A phenylalanine on a helix lay at the middle of this site, in a hydrophobic patch bordered by charged side chains. The target was uracil phosphoribosyltransferase from Mycoplasmatota, possibly a single domain of it, and the starting design was an 81-residue minibinder. All structures and effects on binding came from computation, and none was measured.

Target: MEIRVTHPLIASEISKIRQRTTLIDFRASIRKISTLLAFSVLEKLTTEEFQSISVLDEKFSGKKITNQVVFVPILRAGFGMVEPFLDLLPDSKVAPIGLKRNLDLSIQNYFQDLPSPESNSVAIILDPILATGNSLVSAIDLLVEKGFRKIMVATILTVQQGLDKIKEKYPEIPLFFCQKDTKLNNKGYIIPGIGDAGDRFFGD

Starting binder: MSDKEKIEKFIKQLREVFGEDDYEVRLFAIYMRRRVSGKDFPKSLKEFYESNKGFFDFLFEKKKDYEVVFEDGELKVRRKK

A model of the two together, with the target as the first chain:
Amino acid sequence: MEIRVTHPLIASEISKIRQRTTLIDFRASIRKISTLLAFSVLEKLTTEEFQSISVLDEKFSGKKITNQVVFVPILRAGFGMVEPFLDLLPDSKVAPIGLKRNLDLSIQNYFQDLPSPESNSVAIILDPILATGNSLVSAIDLLVEKGFRKIMVATILTVQQGLDKIKEKYPEIPLFFCQKDTKLNNKGYIIPGIGDAGDRFFGD
Amino acid sequence: MSDKEKIEKFIKQLREVFGEDDYEVRLFAIYMRRRVSGKDFPKSLKEFYESNKGFFDFLFEKKKDYEVVFEDGELKVRRKK
């Protein structure tokens, strides 16, 4: 399920980071985009009614979020997206996945420490770039194997090839993205793209 | 010293070595503070470290002159050689 997140500020900030930037400006732009992306992604959360008493001792009918949210940043670049989500849901768990492409182009899982899900658990994968989709399919595979039933993907920049790769195996998973670019080059980079998000976050 | 206290001590050491605003240290702090407080954290920080060496190697790979080790019941960062 493809869900494009549109906003004038997102469009403006993506345009900025297509260009050369300082580390500070790149990180600031990703933070702004991720904040706006979080509003759309977190709209998928569920609520239930509850009854309580206000600070004026008046009864009211309120709503509370029922999900246990787990943010799953794909290291390293995906961690740059996590703080805006945590600002909105500070009690959420954070369970990074470390993936590396081997010389033979297979995906190696360097690190995972996934919690056991509850029936109301929602895993939200964070990765600024969805290029071939291979890394995210591997990440989703790990979450499914761990027992997660509700999984969402939040990404900033993608191409149709990457979206199709995930939908081929997981057609029901919501795939949020801000901008769909034209294609991949022969090195697997999104074109026109923003370069290597990991390098730009960490000054490599 | 509790595992939580050991993690805070290690974060302070990382900030002294790499700076208060180092991004890898920030990511480590955000993750580890939540993880060490979880009910499902391993019985010891040693057990966590040994099972997750890849996380430390991956997160700090850019800091080529330094290594992270577990010695004397604590996480430590030191210059290689």
């Amino acid at each position: 399920m493809e869900i494009r997140v549109t906003h004038p500020l997102i469009a403006s900030e993506i345009s900025k980071i297509r260009q050369r930037t300082t580390l500070i400006d790149f990180r600031a732009s990703i933070r702004k985009i991720s904040t706006l992306l979080a509003f759309s992604v977190l709209e998928k959360l569920t609520t239930e009614e509850f009854q309580s008493i206000s600070v004026l001792d008046e009864k009211f009918s309120g709503k509370k979020i029922t999900n246990q949210v787990v943010f799953v940043p794909i290291l390293r670049a995906g961690f740059g997206m996590v703080e805006p989500f945590l600002d909105l849901l500070p009690d959420s768990k954070v369970a990074p996945i470390g993936l590396k492409r081997n010389l033979d182009l297979s995906i190696q899982n360097y690190f995972q420490d996934l919690p056991s899900p509850e029936s109301n658990s929602v895993a939200i994968i964070l990765d600024p770039i969805l290029a071939t989709g291979n890394s995210l399919v591997s990440a989703i595979d790990l979450l499914v194997e761990k027992g997660f039933r509700k999984i969402m993907v939040a990404t900033i920049l993608t191409v149709q090839q990457g979206l199709d790769k995930i939908k081929e195996k997981y057609p029901e998973i919501p795939l949020f993205f801000c901008q769909k670019d034209t294609k991949l080059n022969n090195k697997g980079y999104i074109i026109p793209g923003i370069g290597d998000a990991g390098d730009r976050f960490f000054g490599d | 010293m509790s595992d939580k206290e050991k993690i805070e001590k290690f974060i302070k050491q990382l900030r002294e070595v790499f700076g208060e605003d180092d991004y890898e240290v920030r990511l480590f702090a955000i993750y580890m503070r939540r993880r060490v407080s979880g009910k499902d954290f391993p019985k010891s920080l040693k057990e966590f470290y040994e099972s997750n060496k890849g996380f430390f190697d991956f997160l700090f790979e850019k800091k080529k002159d330094y290594e992270v080790v577990f010695e004397d019941g604590e996480l430590k960062v030191r210059r290689k050689k």

The binder's second helix ran across that phenylalanine, target F79, while its third helix covered target L75, Y110 and F111. Each variant carried binder mutations made on the parent sequence, the best design up to that point.

G38S/F48W changed a loop glycine with no steady target contact and a third-helix phenylalanine that grazed target D113. The pair was a predicted improvement for binding and entered the parent sequence. S38 remained clear of the target, but W48 hydrogen-bonded to D113. Tryptophan's ring NH, a donor that phenylalanine lacks, may have helped, although contacts also changed elsewhere.

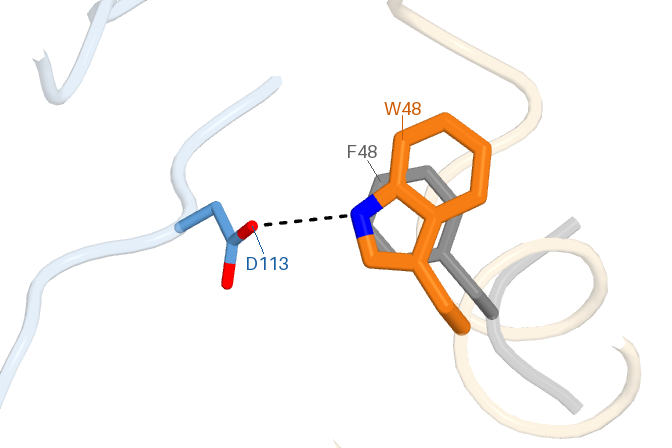
F48W beside target D113, with the old side chain gray, the new one orange and target residues blue. In every panel, a dashed line is a polar contact in that particular model; only those that persist from model to model count as bonds in the text.

Y23E/G54I replaced a second-helix tyrosine that lay against target R27 and F201 and hydrogen-bonded to target E83, plus a third-helix glycine just reaching target Y110 and F111. This binder was predicted to engage about as tightly as the parent sequence, which stayed. E23 kept the packing without the hydrogen bond, and I54 rested on both rings. Gains and losses may have cancelled.

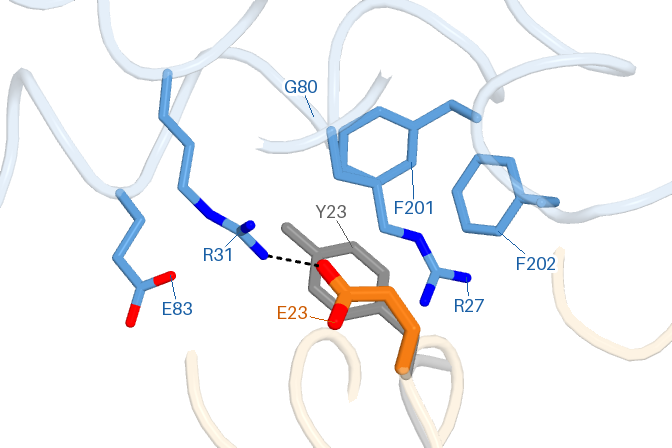
Y23E among target R27, E83, F201 and F202.

Y23F/L27V/F55A/E61Y altered the same tyrosine, a leucine on target F79 and F202, a phenylalanine on target L75, F79 and F111, and a glutamate at the fringe of target R76. The prediction was far looser binding, and the variant was dropped. No reliable pose emerged. Shrinking two hydrophobic side chains at once plausibly left the central patch poorly covered.

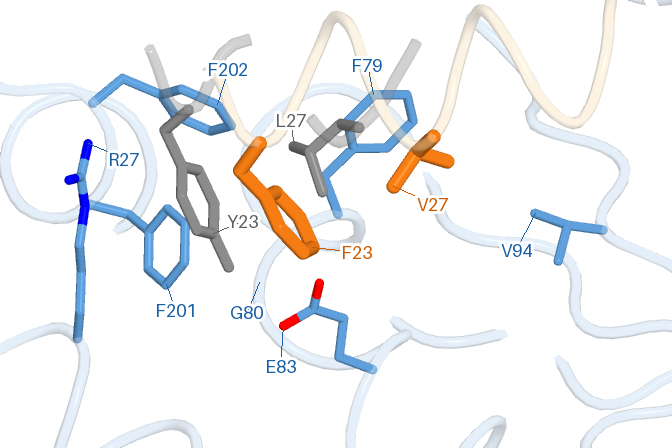
Y23F and L27V with target R27, F79, E83 and F202.

Y23M/Y31I/R34W/R35Y paired another change at binder Y23 with three further along its helix. Y31 had covered target P96 and F111 and hydrogen-bonded to target D113. R34 had touched target L86 and bonded to the backbone of target P90 and S92, while R35 formed a salt bridge with D113. Predicted binding fell sharply, and the mutations were discarded. The pose shifted: M23 added packing on target F79 and F202, but I31 kept only P96, W34 lay on target K93 and Y35 hardly reached D113. Extra nonpolar contact apparently could not replace the polar network.

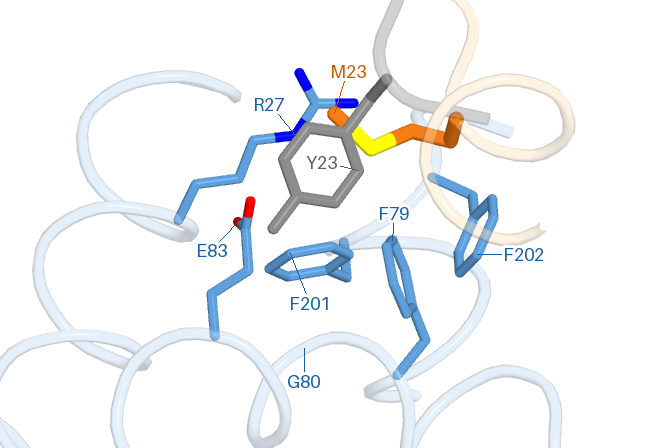
Y23M near target R27, F79, F201 and F202.

Y23E/F28Y/F58H revisited binder Y23, alongside F28, which had no steady contact, and F58, which lay on target L75 and R76. The combination was a computed improvement and became the parent sequence. E23 packed against target R27, F201 and F202, Y28 reached target F79, and H58 settled on target Y110. Wider coverage of the aromatic residues may have outweighed placing E23 near the like-charged target E83.

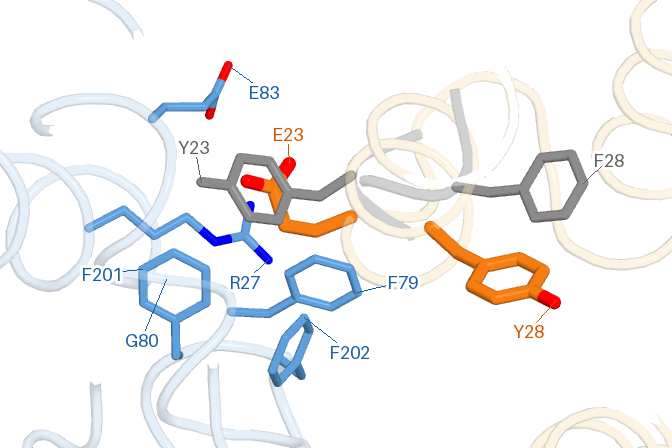
Y23E and F28Y with target R27, F79, E83, F201 and F202.

E24R/R35W/E61D changed three salt-bridging binder residues, whose target partners were R76, D113 and K100 respectively. This binder was modelled as engaging far less tightly and was set aside. R24 found target D204 and the backbone of target F202, but put positive charge beside R76. W35 only brushed D113, and the shorter D61 made no steady contact. Losing three charge pairs for one was the likely cost.

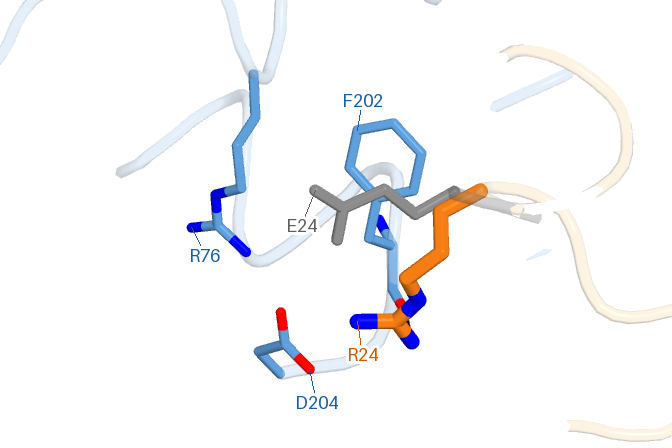
E24R with target R76, F202 and D204.

Y28L/Y31H replaced two second-helix tyrosines. Y28 had touched target F79, while Y31 spanned target F79, V94, P96 and F111 and hydrogen-bonded to target D113. The expected result was much looser binding, so both tyrosines stayed. L28 lost contact and H31 held only P96, suggesting that the smaller side chains could not fill this broad hydrophobic surface.

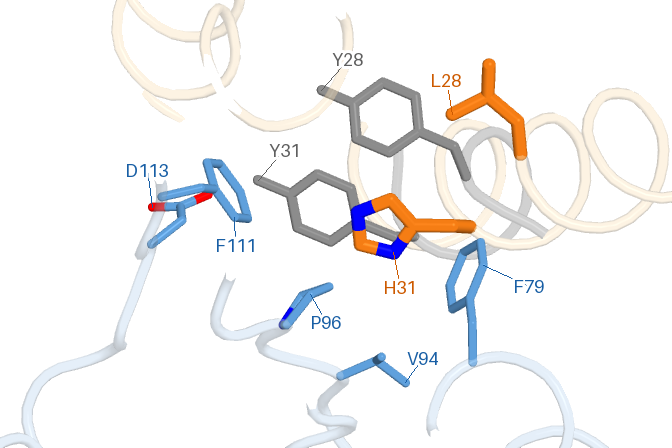
Y31H and Y28L with target F79, V94, P96, F111 and D113.

N52L/F55L/H58F/E61K reworked the third helix, where N52 met target F111, F55 met target L75 and F111, H58 met target Y110, and E61 paired with target K100. Predicted binding stayed put, as did the parent sequence. Both leucines lay on F111 and F58 kept Y110, while K61 faced K100 with a like charge. Either that salt bridge mattered little or the other changes offset its loss.

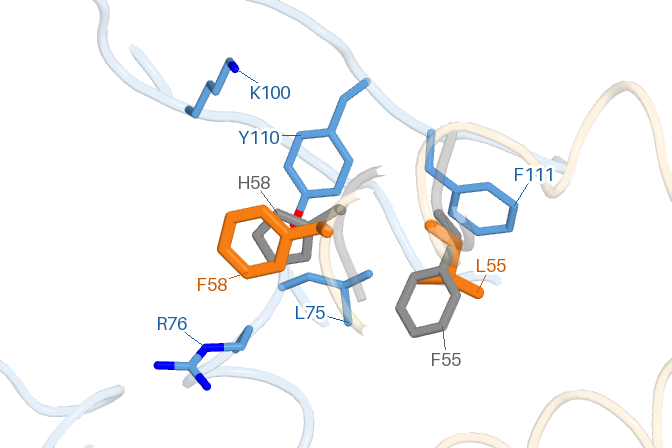
H58F and F55L with target L75, R76, Y110 and F111.

S51K/F55L combined that same replacement of binder F55 with a change to a serine skimming target F111 and Q112. The pair was computed to be neutral and was not kept. K51 made no steady contact, and L55 held F111 while releasing target L75. An aromatic ring at position 55 therefore seemed dispensable.

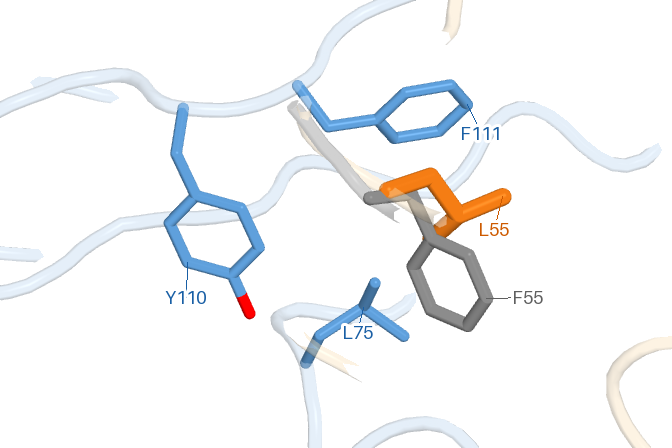
F55L with target L75, Y110 and F111.

L27F/R33S/R34Y/N52A altered the leucine on target F79, E83 and F202, a noncontacting arginine, the arginine bonded to the backbone of target P90 and S92, and the asparagine on target F111. Predicted engagement was far weaker, and the variant was abandoned. It could not be placed on the target with confidence. Crowding at position 27 or loss of the R34 hydrogen bonds could have been responsible.

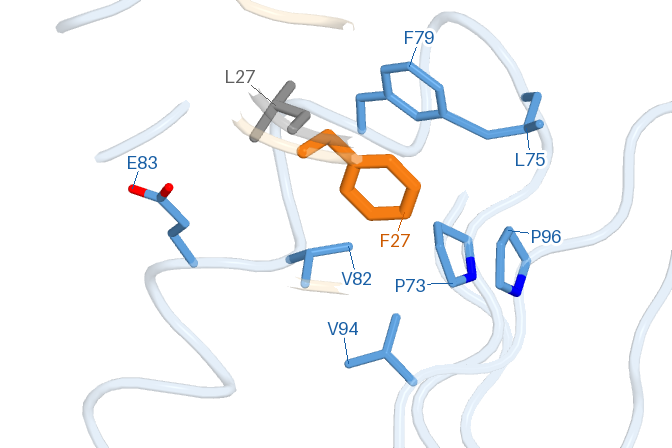
L27F with target L75, F79, V82, E83 and V94.

R34S/F55H replaced that backbone-binding arginine and the phenylalanine on target L75 and F111. The model gave much looser binding, and neither mutation was retained. S34 bonded to the backbone of target V94 but lost target L86, P90 and S92, while H55 kept only F111. Serine probably lacked arginine's reach, though a more polar residue at 55 may also have hurt.

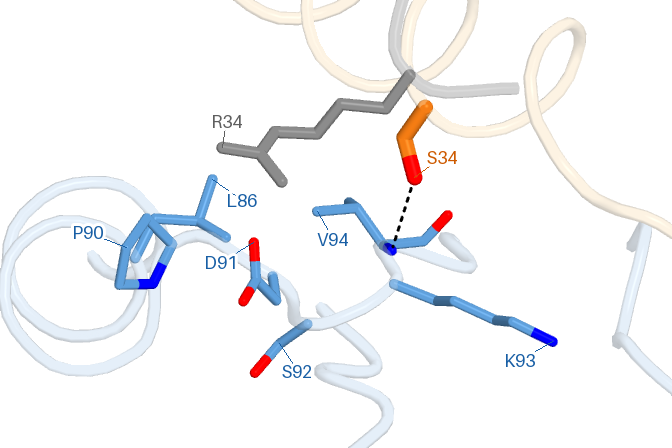
R34S with target L86, P90, S92 and V94.

R26H/Y31F/W48R changed an arginine paired with target E83, the tyrosine hydrogen-bonded to target D113, and the tryptophan at the edge of D113. Computed binding dropped steeply, leaving the parent sequence in place. H26 scarcely reached E83, and R48 had no steady partner. F31 still covered target F79, P96 and F111 but had no hydroxyl for D113. Weaker pairing with both acidic residues was a plausible cause.

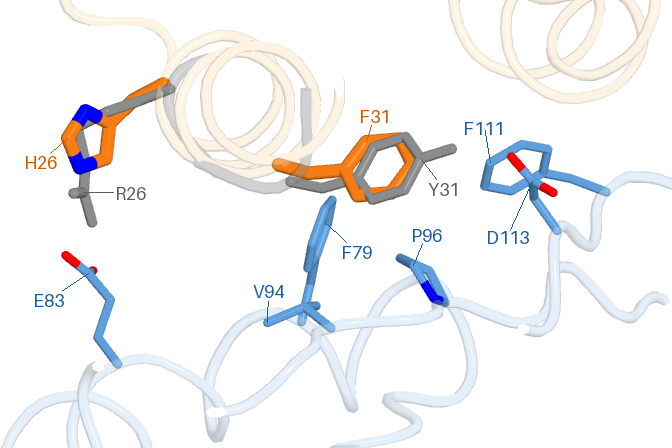
Y31F and R26H with target F79, E83, P96, F111 and D113.

E23Y/F55L restored tyrosine where glutamate lay on target R27, F201 and F202, and again swapped the ring on target L75 and F111. This was a predicted setback and was not adopted. Y23 kept the packing and regained its hydrogen bond to target E83, while L55 held only F111. Since F55L had appeared in two neutral variants, E23Y was the likelier cause. The contacts did not explain it, though glutamate may have suited the positive charge of target R27.

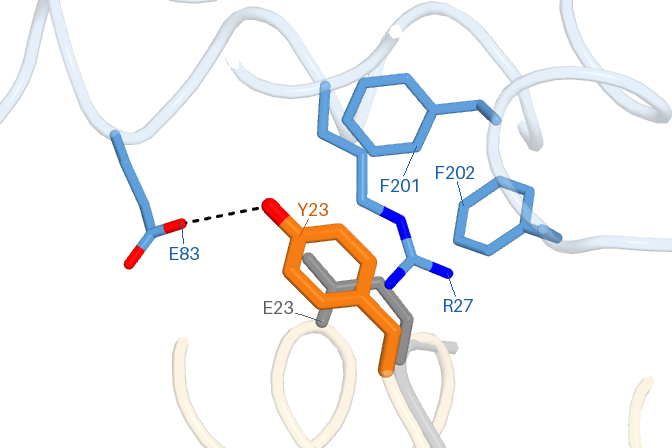
E23Y with target R27, E83, F201 and F202.

I30L/M32L/N52L/F55L changed a second-helix isoleucine on target E83, a noncontacting methionine, and the two third-helix residues on target F111, of which F55 also met target L75. This binder was predicted to engage more tightly and became the parent sequence. L30 extended to target L86, L32 remained off the interface, and L52 and L55 lay on F111. The latter two had featured in a neutral variant, hinting at a contribution from L30's added packing or from M32L, though neither was tested alone.

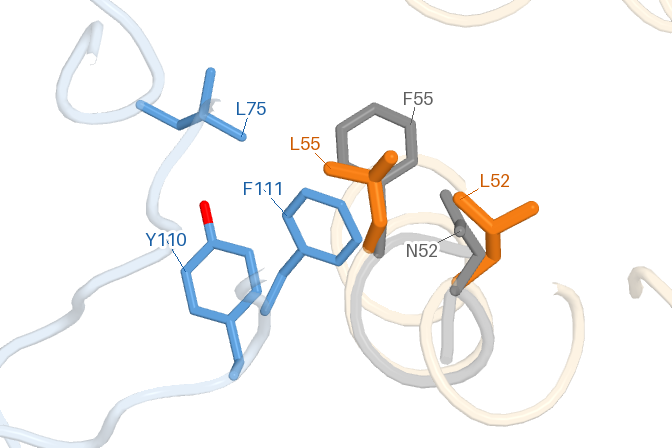
F55L and N52L with target L75, Y110 and F111.

F56L/K64P/R79K altered binder residues in the third helix, a loop and a strand, none in steady contact with the target. The prediction was unchanged binding, and the parent sequence stood. The replacements also stayed clear of the target, which probably explained their tolerance.

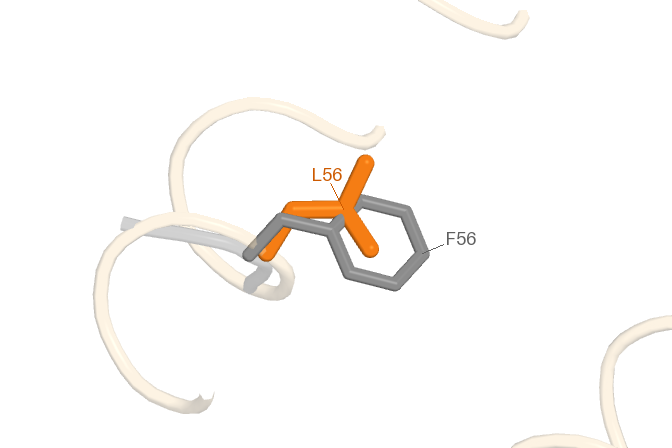
F56L, with no target residue near enough to be drawn.

G54V/R79K joined that strand mutation to a change at the glycine grazing target Y110. Predicted binding went down greatly, and the pair was rejected. K79 made no contact. V54 packed on Y110, but binder W48 lost its hydrogen bond to target D113 and binder L52 left target F111. Valine may have displaced the third helix, although isoleucine had been tolerated here in an earlier background, so bulk alone was no explanation.

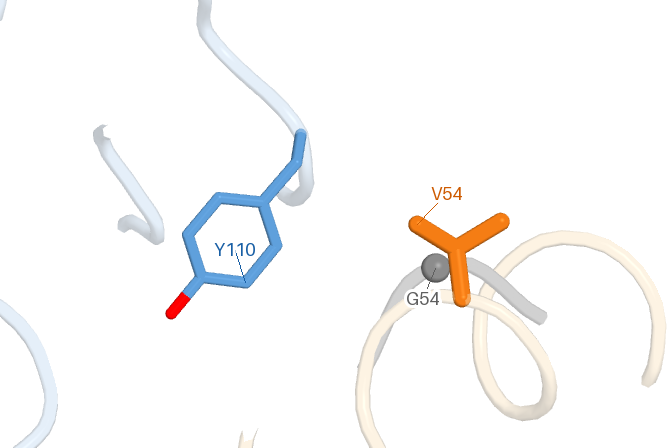
G54V beside target Y110.

Q13E/K43N changed a noncontacting first-helix glutamine and a loop lysine just reaching target D113. The computed effect was neutral, and neither was carried forward. E13 stayed away from the target, while N43 hydrogen-bonded to D113. That bond perhaps added little because the aspartate already had binder partners.

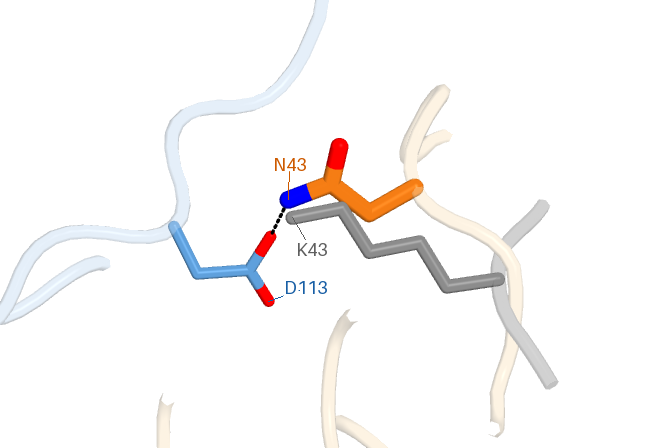
K43N beside target D113, with the old binder laid onto the new pose.

K43N/G54V combined the changes at the residues skirting target D113 and Y110. This binder was expected to engage less tightly and was not kept. N43 now made no steady contact, and V54 again packed on Y110. Some packing was gained elsewhere, but binder E23, E24 and Y28 lost target F202, R76 and F79 respectively. As the mutation shared by two weakened variants, G54V probably disturbed how the binder sat.

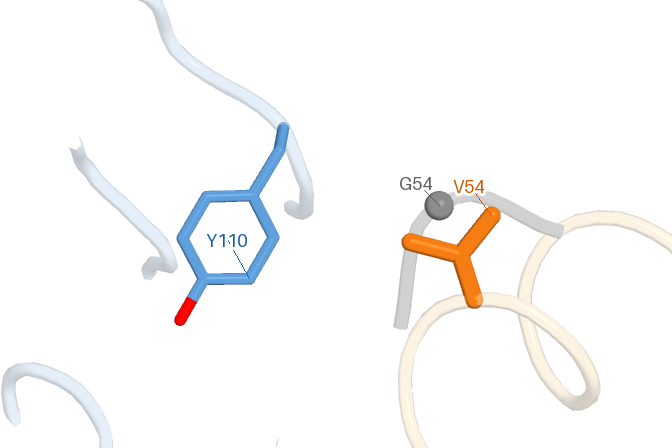
G54V against target Y110.

The best design overall carried Y23E/F28Y/I30L/M32L/G38S/F48W/N52L/F55L/F58H. It was predicted to bind far better than the start, with a confidently modelled interface.

Final binder: MSDKEKIEKFIKQLREVFGEDDEEVRLYALYLRRRVSSKDFPKSLKEWYESLKGLFDHLFEKKKDYEVVFEDGELKVRRKK

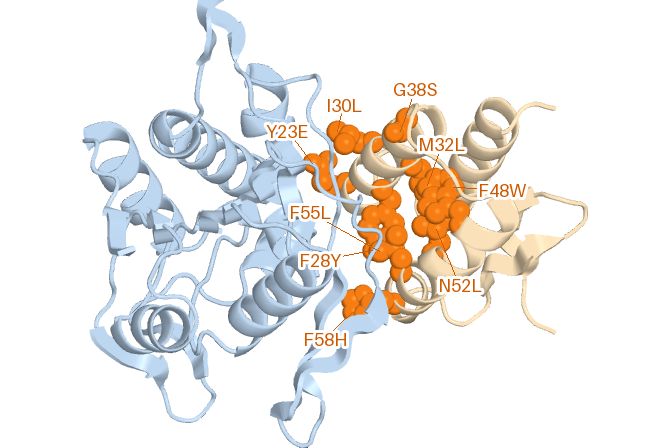
The final complex, with the target pale blue, the binder pale orange and side chains that differ from the start as orange spheres.

The predictions favored a hydrophobic center held by polar contacts, with the caveat that mutations were always tested in groups. On the binder's second helix, that meant leucine at 27 and tyrosine at 28 over target F79, leucine at 30 toward target L86, and tyrosine at 31 to cover target P96 and F111 while bonding to D113. Arginines at 26, 34 and 35 served target E83, the P90 and S92 backbone, and D113 respectively. Glutamate was favored at 23, near target R27, and at 24, opposite target R76.

The third helix was more forgiving. Tryptophan at 48 offered target D113 another donor, leucines at 52 and 55 covered target F111, and histidine or phenylalanine at 58 suited target Y110. The predictions argued against valine at 54 and against variants that resized L27, reversed the charge at 24, or replaced Y31, R34 or R35, even when they gained contacts elsewhere.